# Side-chain edits to a minibinder against an Oligoflexus antitoxin

The binder covers a mostly helical surface on an MbcA/ParS/Xre antitoxin family protein from Oligoflexus, where nonpolar side chains lie among charged ones and beside an N-terminal loop. All structures and binding outcomes here are computed, and none is measured.

Target sequence: MPNITAPSINQKERDRILTQAVLKAAGILALSQNDLSQIIGESEATMSRTFQGARTIRERSKEGELAVMLIRAFRSLDAIVGGKEQAIRHWFHTSNRHMGEMVPAELVKSVEGLSHVCAYLDAMRGKI

Starting binder, 69 residues: MEKYRKKLREKFKNDPLFALIVLLAGELIKKELGVSDNSSPEKIKKFLKEMKKVLEKFGYDTEDFFPDQ

Predicted starting complex, target first:
């Protein structure tokens, strides 16, 4: 059937891009290795290997989907606050009455909470 | 054309995640496609198409930076 070697970047390279993007976003958001492991559903040991560069997050996995969601949430927040990293960290780590007085950094540790944060930030970005 | 370059330069300077993605994906796409400064317009169009796909995966709107033409 088809040649899977089409000239697009291959799956291994896509996994590498995703992994570096989510690690960068987590750093700016001031999320620890343990925080990120809970957000994307990997063990602490697996996440430690990912931070050390010994493993990539597979784009075509449930963990990869959650990583993309976190990156998209970060991007929406960044757009709202105009790229100011201190404002990004403040919002993400401060309790929020629009989130039921919960902290977004804690909310994103469940699929339901991550989805809620994404939807909220998308709605706020659209108002600008 | 100048407004797209200006917007791209500002985004690259002010968005560290965007910059990381563009640098990393750009090097990988260049390697895959064999793109250089002397590449044909066809290769350059393909490079830009692949870069747009990567950026859009992560939720970036690419129209301000990569015109259709």
């Amino acid at each position: 059937m088809p040649n899977i070697t089409a000239p697009s970047i291959n799956q291994k390279e896509r996994d590498r891009i995703l992994t570096q993007a989510v690690l960068k976003a987590a750093g700016i958001l001031a999320l620890s290795q343990n925080d990120l492991s809970q957000i994307i559903g990997e063990s602490e040991a697996t996440m430690s290997r990912t931070f050390q560069g010994a493993r990539t997050i597979r784009e075509r996995s449930k963990e990869g989907e959650l990583a993309v969601m976190l990156i998209r949430a970060f991007r929406s927040l960044d757009a709202i606050v105009g790229g100011k990293e201190q404002a990004i960290r403040h919002w993400f780590h401060t309790s929020n009455r629009h989130m039921g007085e919960m902290v977004p950094a804690e909310l994103v540790k469940s699929v339901e909470g991550l989805s809620h944060v994404c939807a909220y930030l998308d709605a706020m970005r659209g108002k600008i | 054309m100048e407004k797209y370059r200006k917007k791209l330069r500002e985004k690259f300077k002010n968005d560290p995640l965007f910059a990381l993605i563009v640098l990393l994906a750009g090097e990988l796409i260049k390697k895959e496609l064999g793109v250089s400064d002397n590449s044909s317009p066809e290769k350059i169009k393909k490079f830009l198409k692949e870069m747009k796909k990567v950026l859009e995966k992560f939720g970036y709107d690419t129209e301000d930076f990569f015109p259709d033409q």

The binder's second helix lays L17, L20, I21, L24 and L28 along the target helix bearing E13, I17, Q20, A21 and K24. From the binder's third helix, F58 rests against target I17, L18 and I71, and the following loop meets target R75. Every edit is to the binder, and each variant is built on and compared with the best design so far.

## 1. L28K, E32K and V54Y

This variant scores below the starting design. Binder L28, in the second helix, had rested on target E13 and I17, while binder E32 sat near the like-charged E13. Lysines might seem suited to that glutamate, but the binder docks differently and neither keeps a steady contact. Nor does Y54, which replaces a third-helix valine that grazed target I9 and I17.

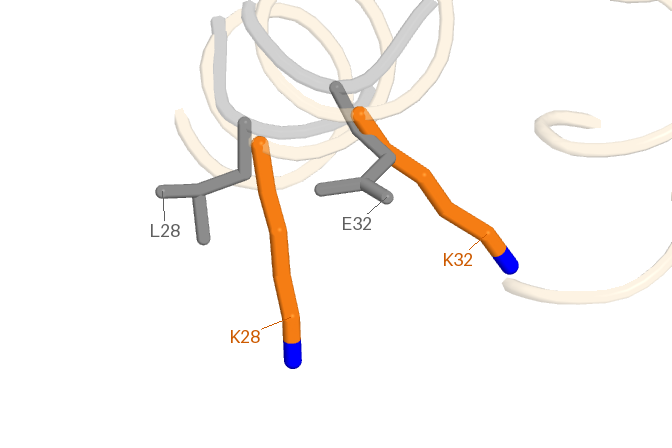
Binder edits L28K and E32K, with the old binder overlaid on the new pose and no target residue near enough to draw; close-ups show old side chains in gray, new ones in orange and target residues in blue. Each close-up shows one of several predicted models, with close polar atoms joined by dashes; some don't hold up in repeat predictions, and the text doesn't count them.

## 2. P16H and I29W

These edits give a large predicted loss. Early in the second helix, binder P16 lay against target I28, whereas histidine only brushes target K24. Tryptophan loses the contact that binder I29 made with target I9. Both small nonpolar contacts may matter, though their effects cannot be separated.

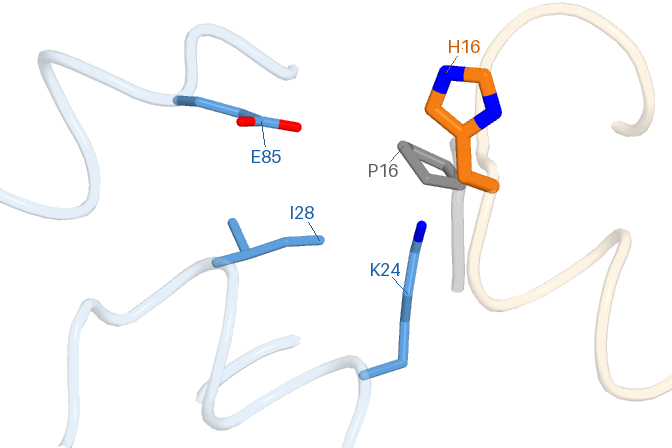
P16H beside target K24, I28 and E85.

## 3. P16Q, L17Y and G59E

The calculation strongly disfavors this variant and cannot place it reliably. Binder L17 had nestled among target A21, K24 and F74, and the backbone of loop residue G59 had hydrogen-bonded to target R75. A hydroxyl may suit the site of L17 poorly, but losing the proline or the flexible glycine could also contribute.

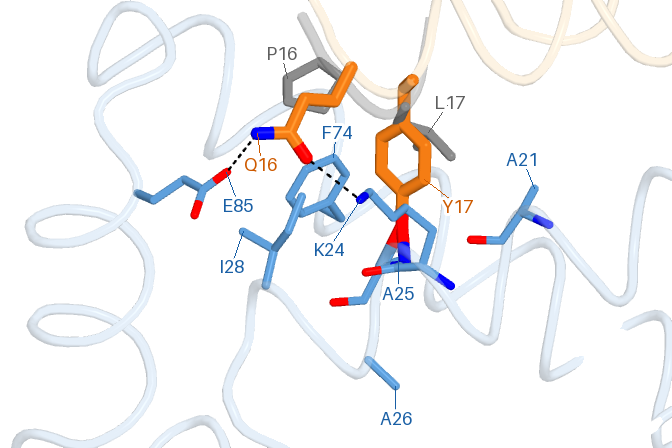
L17Y and P16Q near target A21, K24, I28 and F74.

## 4. E32P, L33H and Y60L

This combination is predicted to be very harmful, with no dependable docking. Binder L33 had no steady target contact, but Y60, in the loop, had leaned on target R75. Leucine lacks the flat ring that suits an arginine, and proline at 32 may distort the second helix.

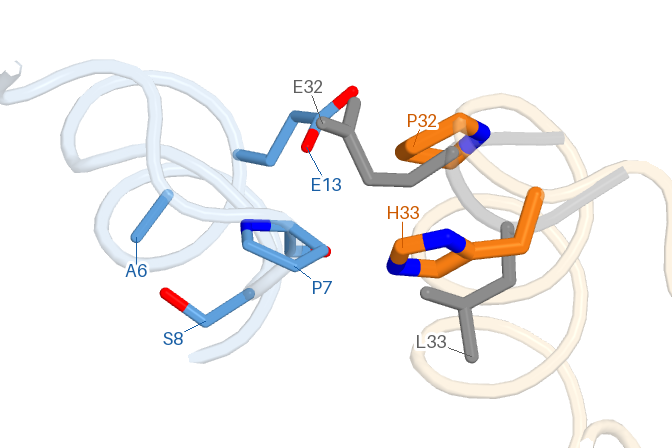
E32P and L33H, overlaid on the earlier pose, near target P7, S8 and E13.

## 5. G26A, E32K and E63K

These edits are predicted to be harmless, but bring no gain and are not kept. Binder K32 replaces a like-charge pairing with a salt bridge to target E13 and also touches target I9. Binder positions 26 and 63 make no steady contact before or after, and binder L24 loses target R16. A new salt bridge evidently need not improve a design.

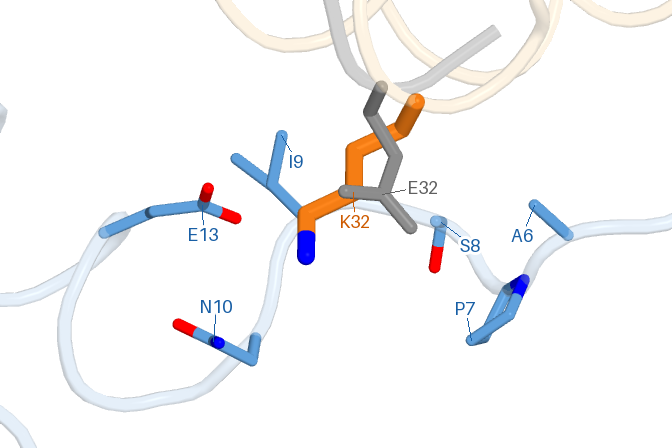
E32K near target I9, N10 and E13.

## 6. L24D, E32K and Y60V

The variant scores far below the starting design, and its placement is uncertain. Binder L24, midway along the second helix, had covered target R16, I17 and Q20. Aspartate would put a charge against that isoleucine, while valine removes the binder's ring from target R75. Because E32K was tolerated in variant 5, these two edits are the likelier causes.

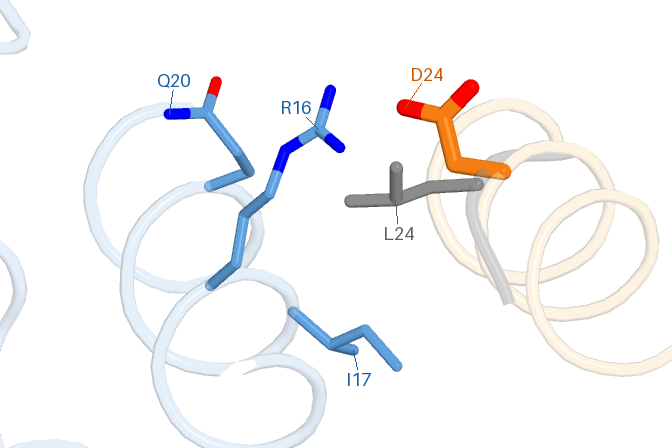
L24D, overlaid on the earlier pose, beside target R16, I17 and Q20.

## 7. I21L, L28I and E50Q

Together these edits yield a predicted gain. Binder I28 keeps the leucine's contacts with target E13 and I17 and adds target I9. Binder L21 touches target A21 more lightly than isoleucine did, while binder F58 now reaches that alanine. In the third helix, Q50 meets target S8 as glutamate did. Binder E32 also leaves the like-charged target E13, and binder L24 loses target R16.

A better nonpolar fit is plausible, although no edit is isolated. All three are carried forward.

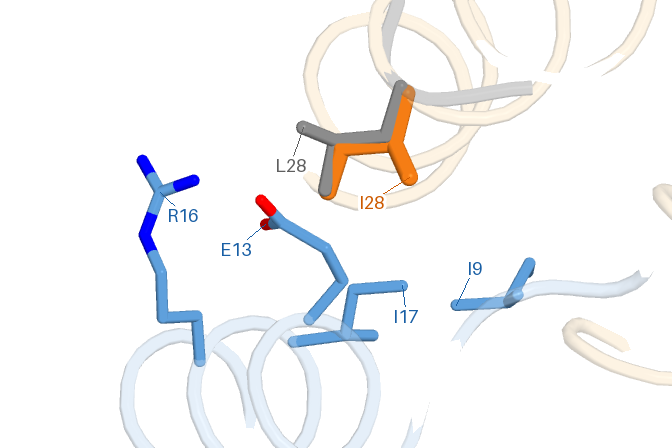
L28I among target I9, E13, R16 and I17.

## 8. L17W, K57R and D61Y

Relative to variant 7, these changes are expected to hurt greatly, and no reliable complex emerges. Tryptophan may be too bulky for the space between target A21, K24 and F74. Arginine keeps the charge of binder K57, but may not reproduce its salt bridge to target E59 and backbone hydrogen bond to target R72. Binder D61 had no steady contact to lose.

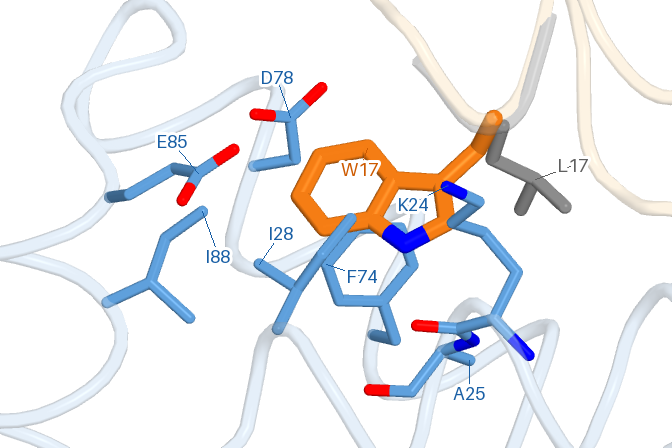
L17W, overlaid on the earlier pose, near target K24, A25, I28 and F74.

## 9. L20S, F58Y and D61W

A large predicted loss follows, and the binder shifts. Its F58 had sat among target I17, L18, A21 and I71, but tyrosine retains only I17, suggesting that this nonpolar pocket takes a hydroxyl poorly. Serine also gives up binder L20's contacts with target Q20 and K24, and binder W61 finds no steady partner.

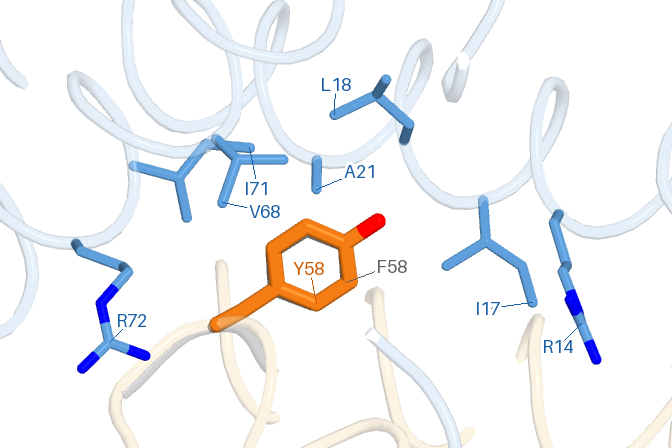
F58Y near target I17, L18, A21 and I71.

## 10. Q50R and F58L

This pair is strongly disfavored by the calculation. The binder adopts another orientation, in which its L58 has left the pocket and makes only a backbone hydrogen bond to target R75. Binder R50 loses target S8. Nonpolar character alone may be insufficient at 58 without the ring's size and shape.

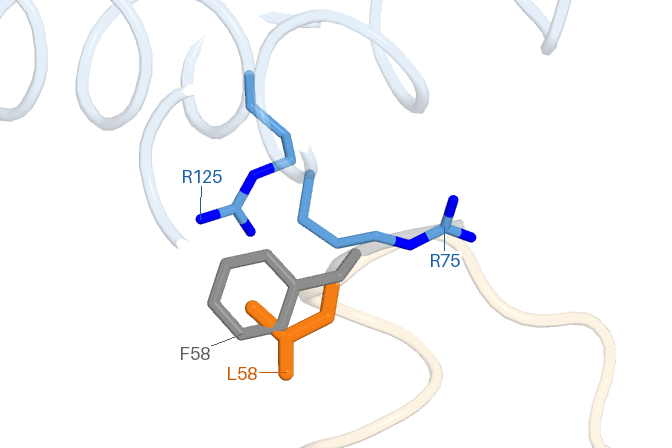
F58L near target R75 and R125, with the old binder overlaid on the new pose.

## 11. A25S, E32L and K57D

The variant falls far below the best design so far in the calculation, with no trustworthy placement. Binder A25 had only grazed target I17, and binder E32 target S8 and N10. K57D reverses a charge that had paired with target E59, so repulsion is a reasonable, unisolated explanation.

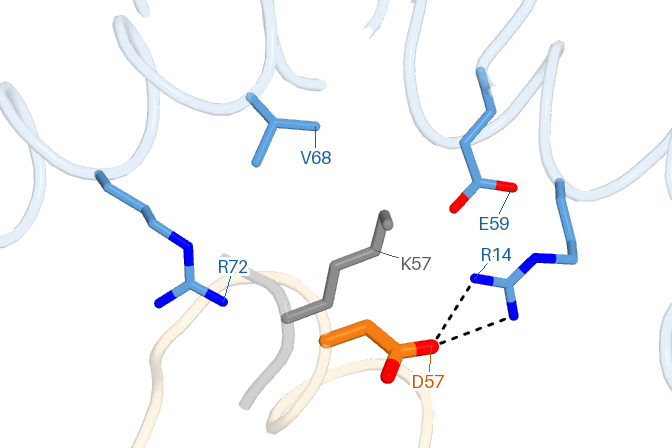
K57D near target R14, E59, V68 and R72.

## 12. I28K, F58Q and Y60N

These edits are predicted to be harmful. In a different docking arrangement, binder K28 lacks the isoleucine's contacts with target I9, E13 and I17. Binder Q58 lies on target R75, outside the pocket, and binder N60 has no steady contact. Losing nonpolar surface probably hurts, but the contacts do not explain why the loss is smaller than in variant 10.

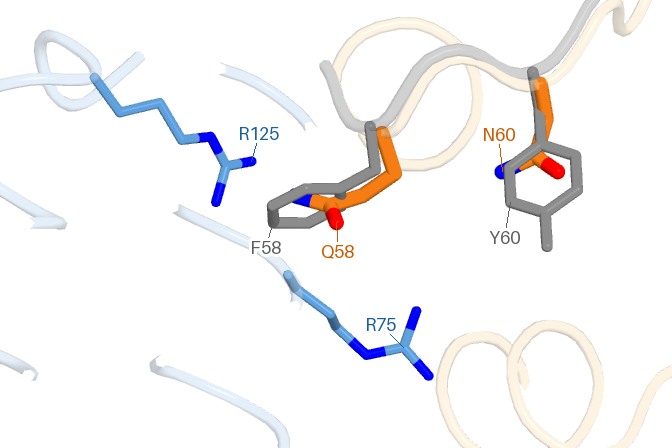
F58Q and Y60N near target R75 and R125, with the old binder overlaid on the new pose.

## 13. L17F and G59W

This pair is predicted to be helpful. Binder F17 keeps target A21, K24 and F74 and extends to A25, I71 and R75. In variant 7, binder G59 offered only a backbone hydrogen bond to target R125. Tryptophan spreads over target V68, I71, R72 and R75, and its backbone bond goes to R75.

Binder E27 gains a salt bridge to target R16, and binder F58 a backbone bond to target R75, while binder E56 loses its bond to target R72. Both rings plausibly bury more nonpolar surface, though neither is tested alone. Both edits are carried forward.

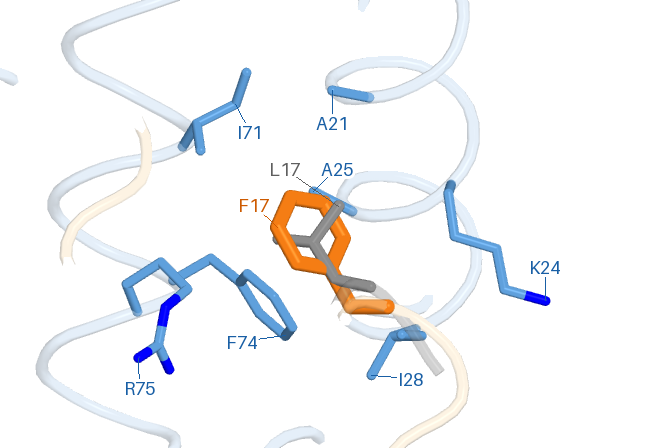
L17F among target A21, K24, A25, I71, F74 and R75.

## 14. F17Y, I28L and Q50S

Against variant 13, the predicted loss is large and the docking unresolved. Tyrosine adds a hydroxyl where binder F17 met target A21, A25 and F74, echoing variant 3. Binder position 28 reverts to leucine, which earlier did not reach target I9, and binder Q50 had only brushed the target's N-terminal loop. The hydroxyl is a plausible but unproven cause.

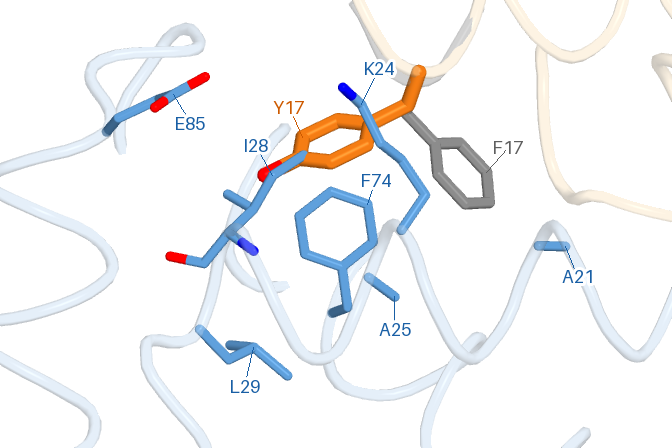
F17Y, overlaid on the earlier pose, near target A21, A25, I28 and F74.

## 15. L24D, V54L and W59G

These substitutions are expected to hurt badly, and the calculation settles on no convincing arrangement. Glycine removes the ring covering target V68, I71, R72 and R75, while leucine enlarges binder V54 beside target I9 and I17. Since earlier designs docked with glycine at 59, the aspartate facing target I17 is again suspect.

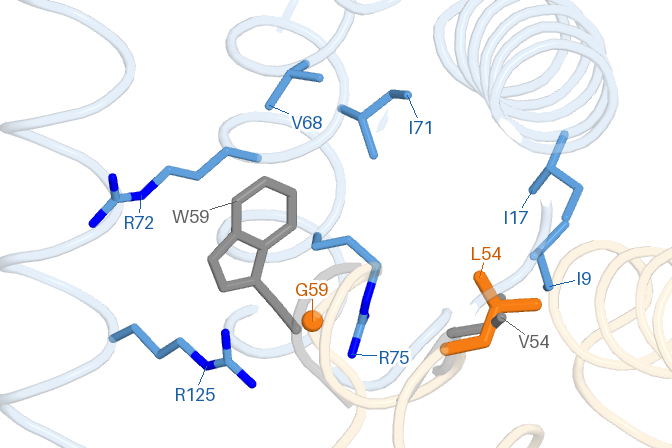
W59G and V54L, overlaid on the earlier pose, with target I9, I17, V68, I71, R72 and R75.

## 16. L20I and V54S

This variant scores far below the best design so far. The binder docks differently, with its I20 on target I17 and L18, whereas leucine lay on Q20 and K24. Serine loses binder V54's light contacts with target I9 and I17. Altered branching at 20 or polarity at 54 could be responsible.

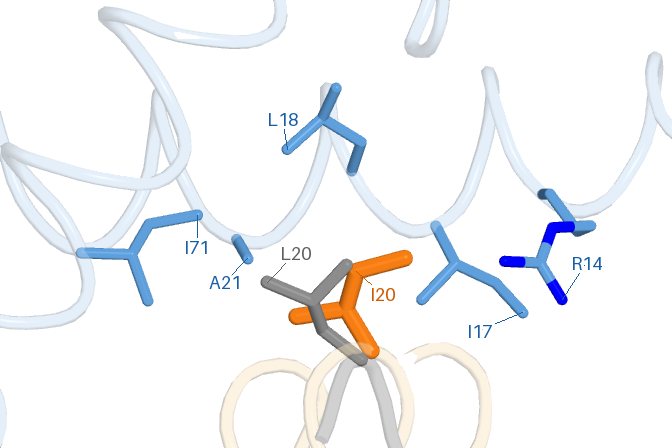
L20I near target I17, L18, A21 and I71, with the old binder overlaid on the new pose.

## The resulting design and the target's preferences

Variant 13 is the best overall, carrying L17F, I21L, L28I, E50Q and G59W. It scores far above the starting design, and its predicted interface is confident.

Final binder: MEKYRKKLREKFKNDPFFALLVLLAGEIIKKELGVSDNSSPEKIKKFLKQMKKVLEKFWYDTEDFFPDQ

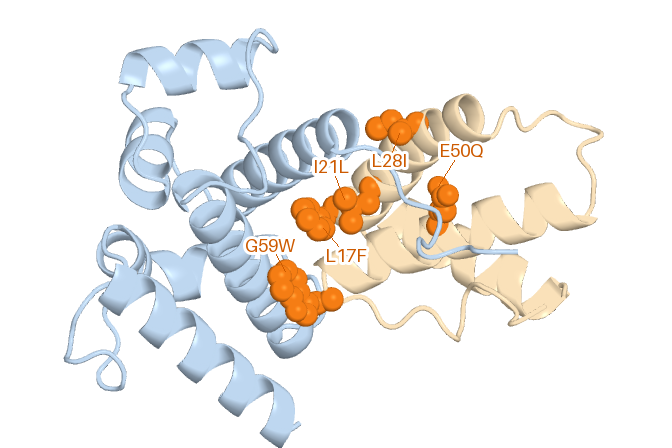
The whole final complex, with the target in pale blue, the binder in pale orange and side chains that differ from the start as orange spheres.

The predictions favor a broad nonpolar face on the binder. Its aromatic core has F17 near target A21 and F74, F58 against target I17, L18, A21 and I71, W59 across target V68 to R75, and Y60 on target R75. Aliphatic binder residues L20, L24, I28 and I29 extend this face along the target helix toward I9. At the edges, binder K57 pairs with target E59 and binder E27 with target R16, although adding a bridge to target E13 brought no net predicted benefit.

Because edits always come in groups, the cautions apply to single positions only by inference. The predictions disfavor variants with tyrosine or tryptophan at binder position 17, charge at 24 or 28, an acid at 57, or replacements of L20, V54, F58 or Y60. They favor closely fitting nonpolar side chains, with phenylalanine rather than tyrosine at 17 and 58 and charges kept to the rim.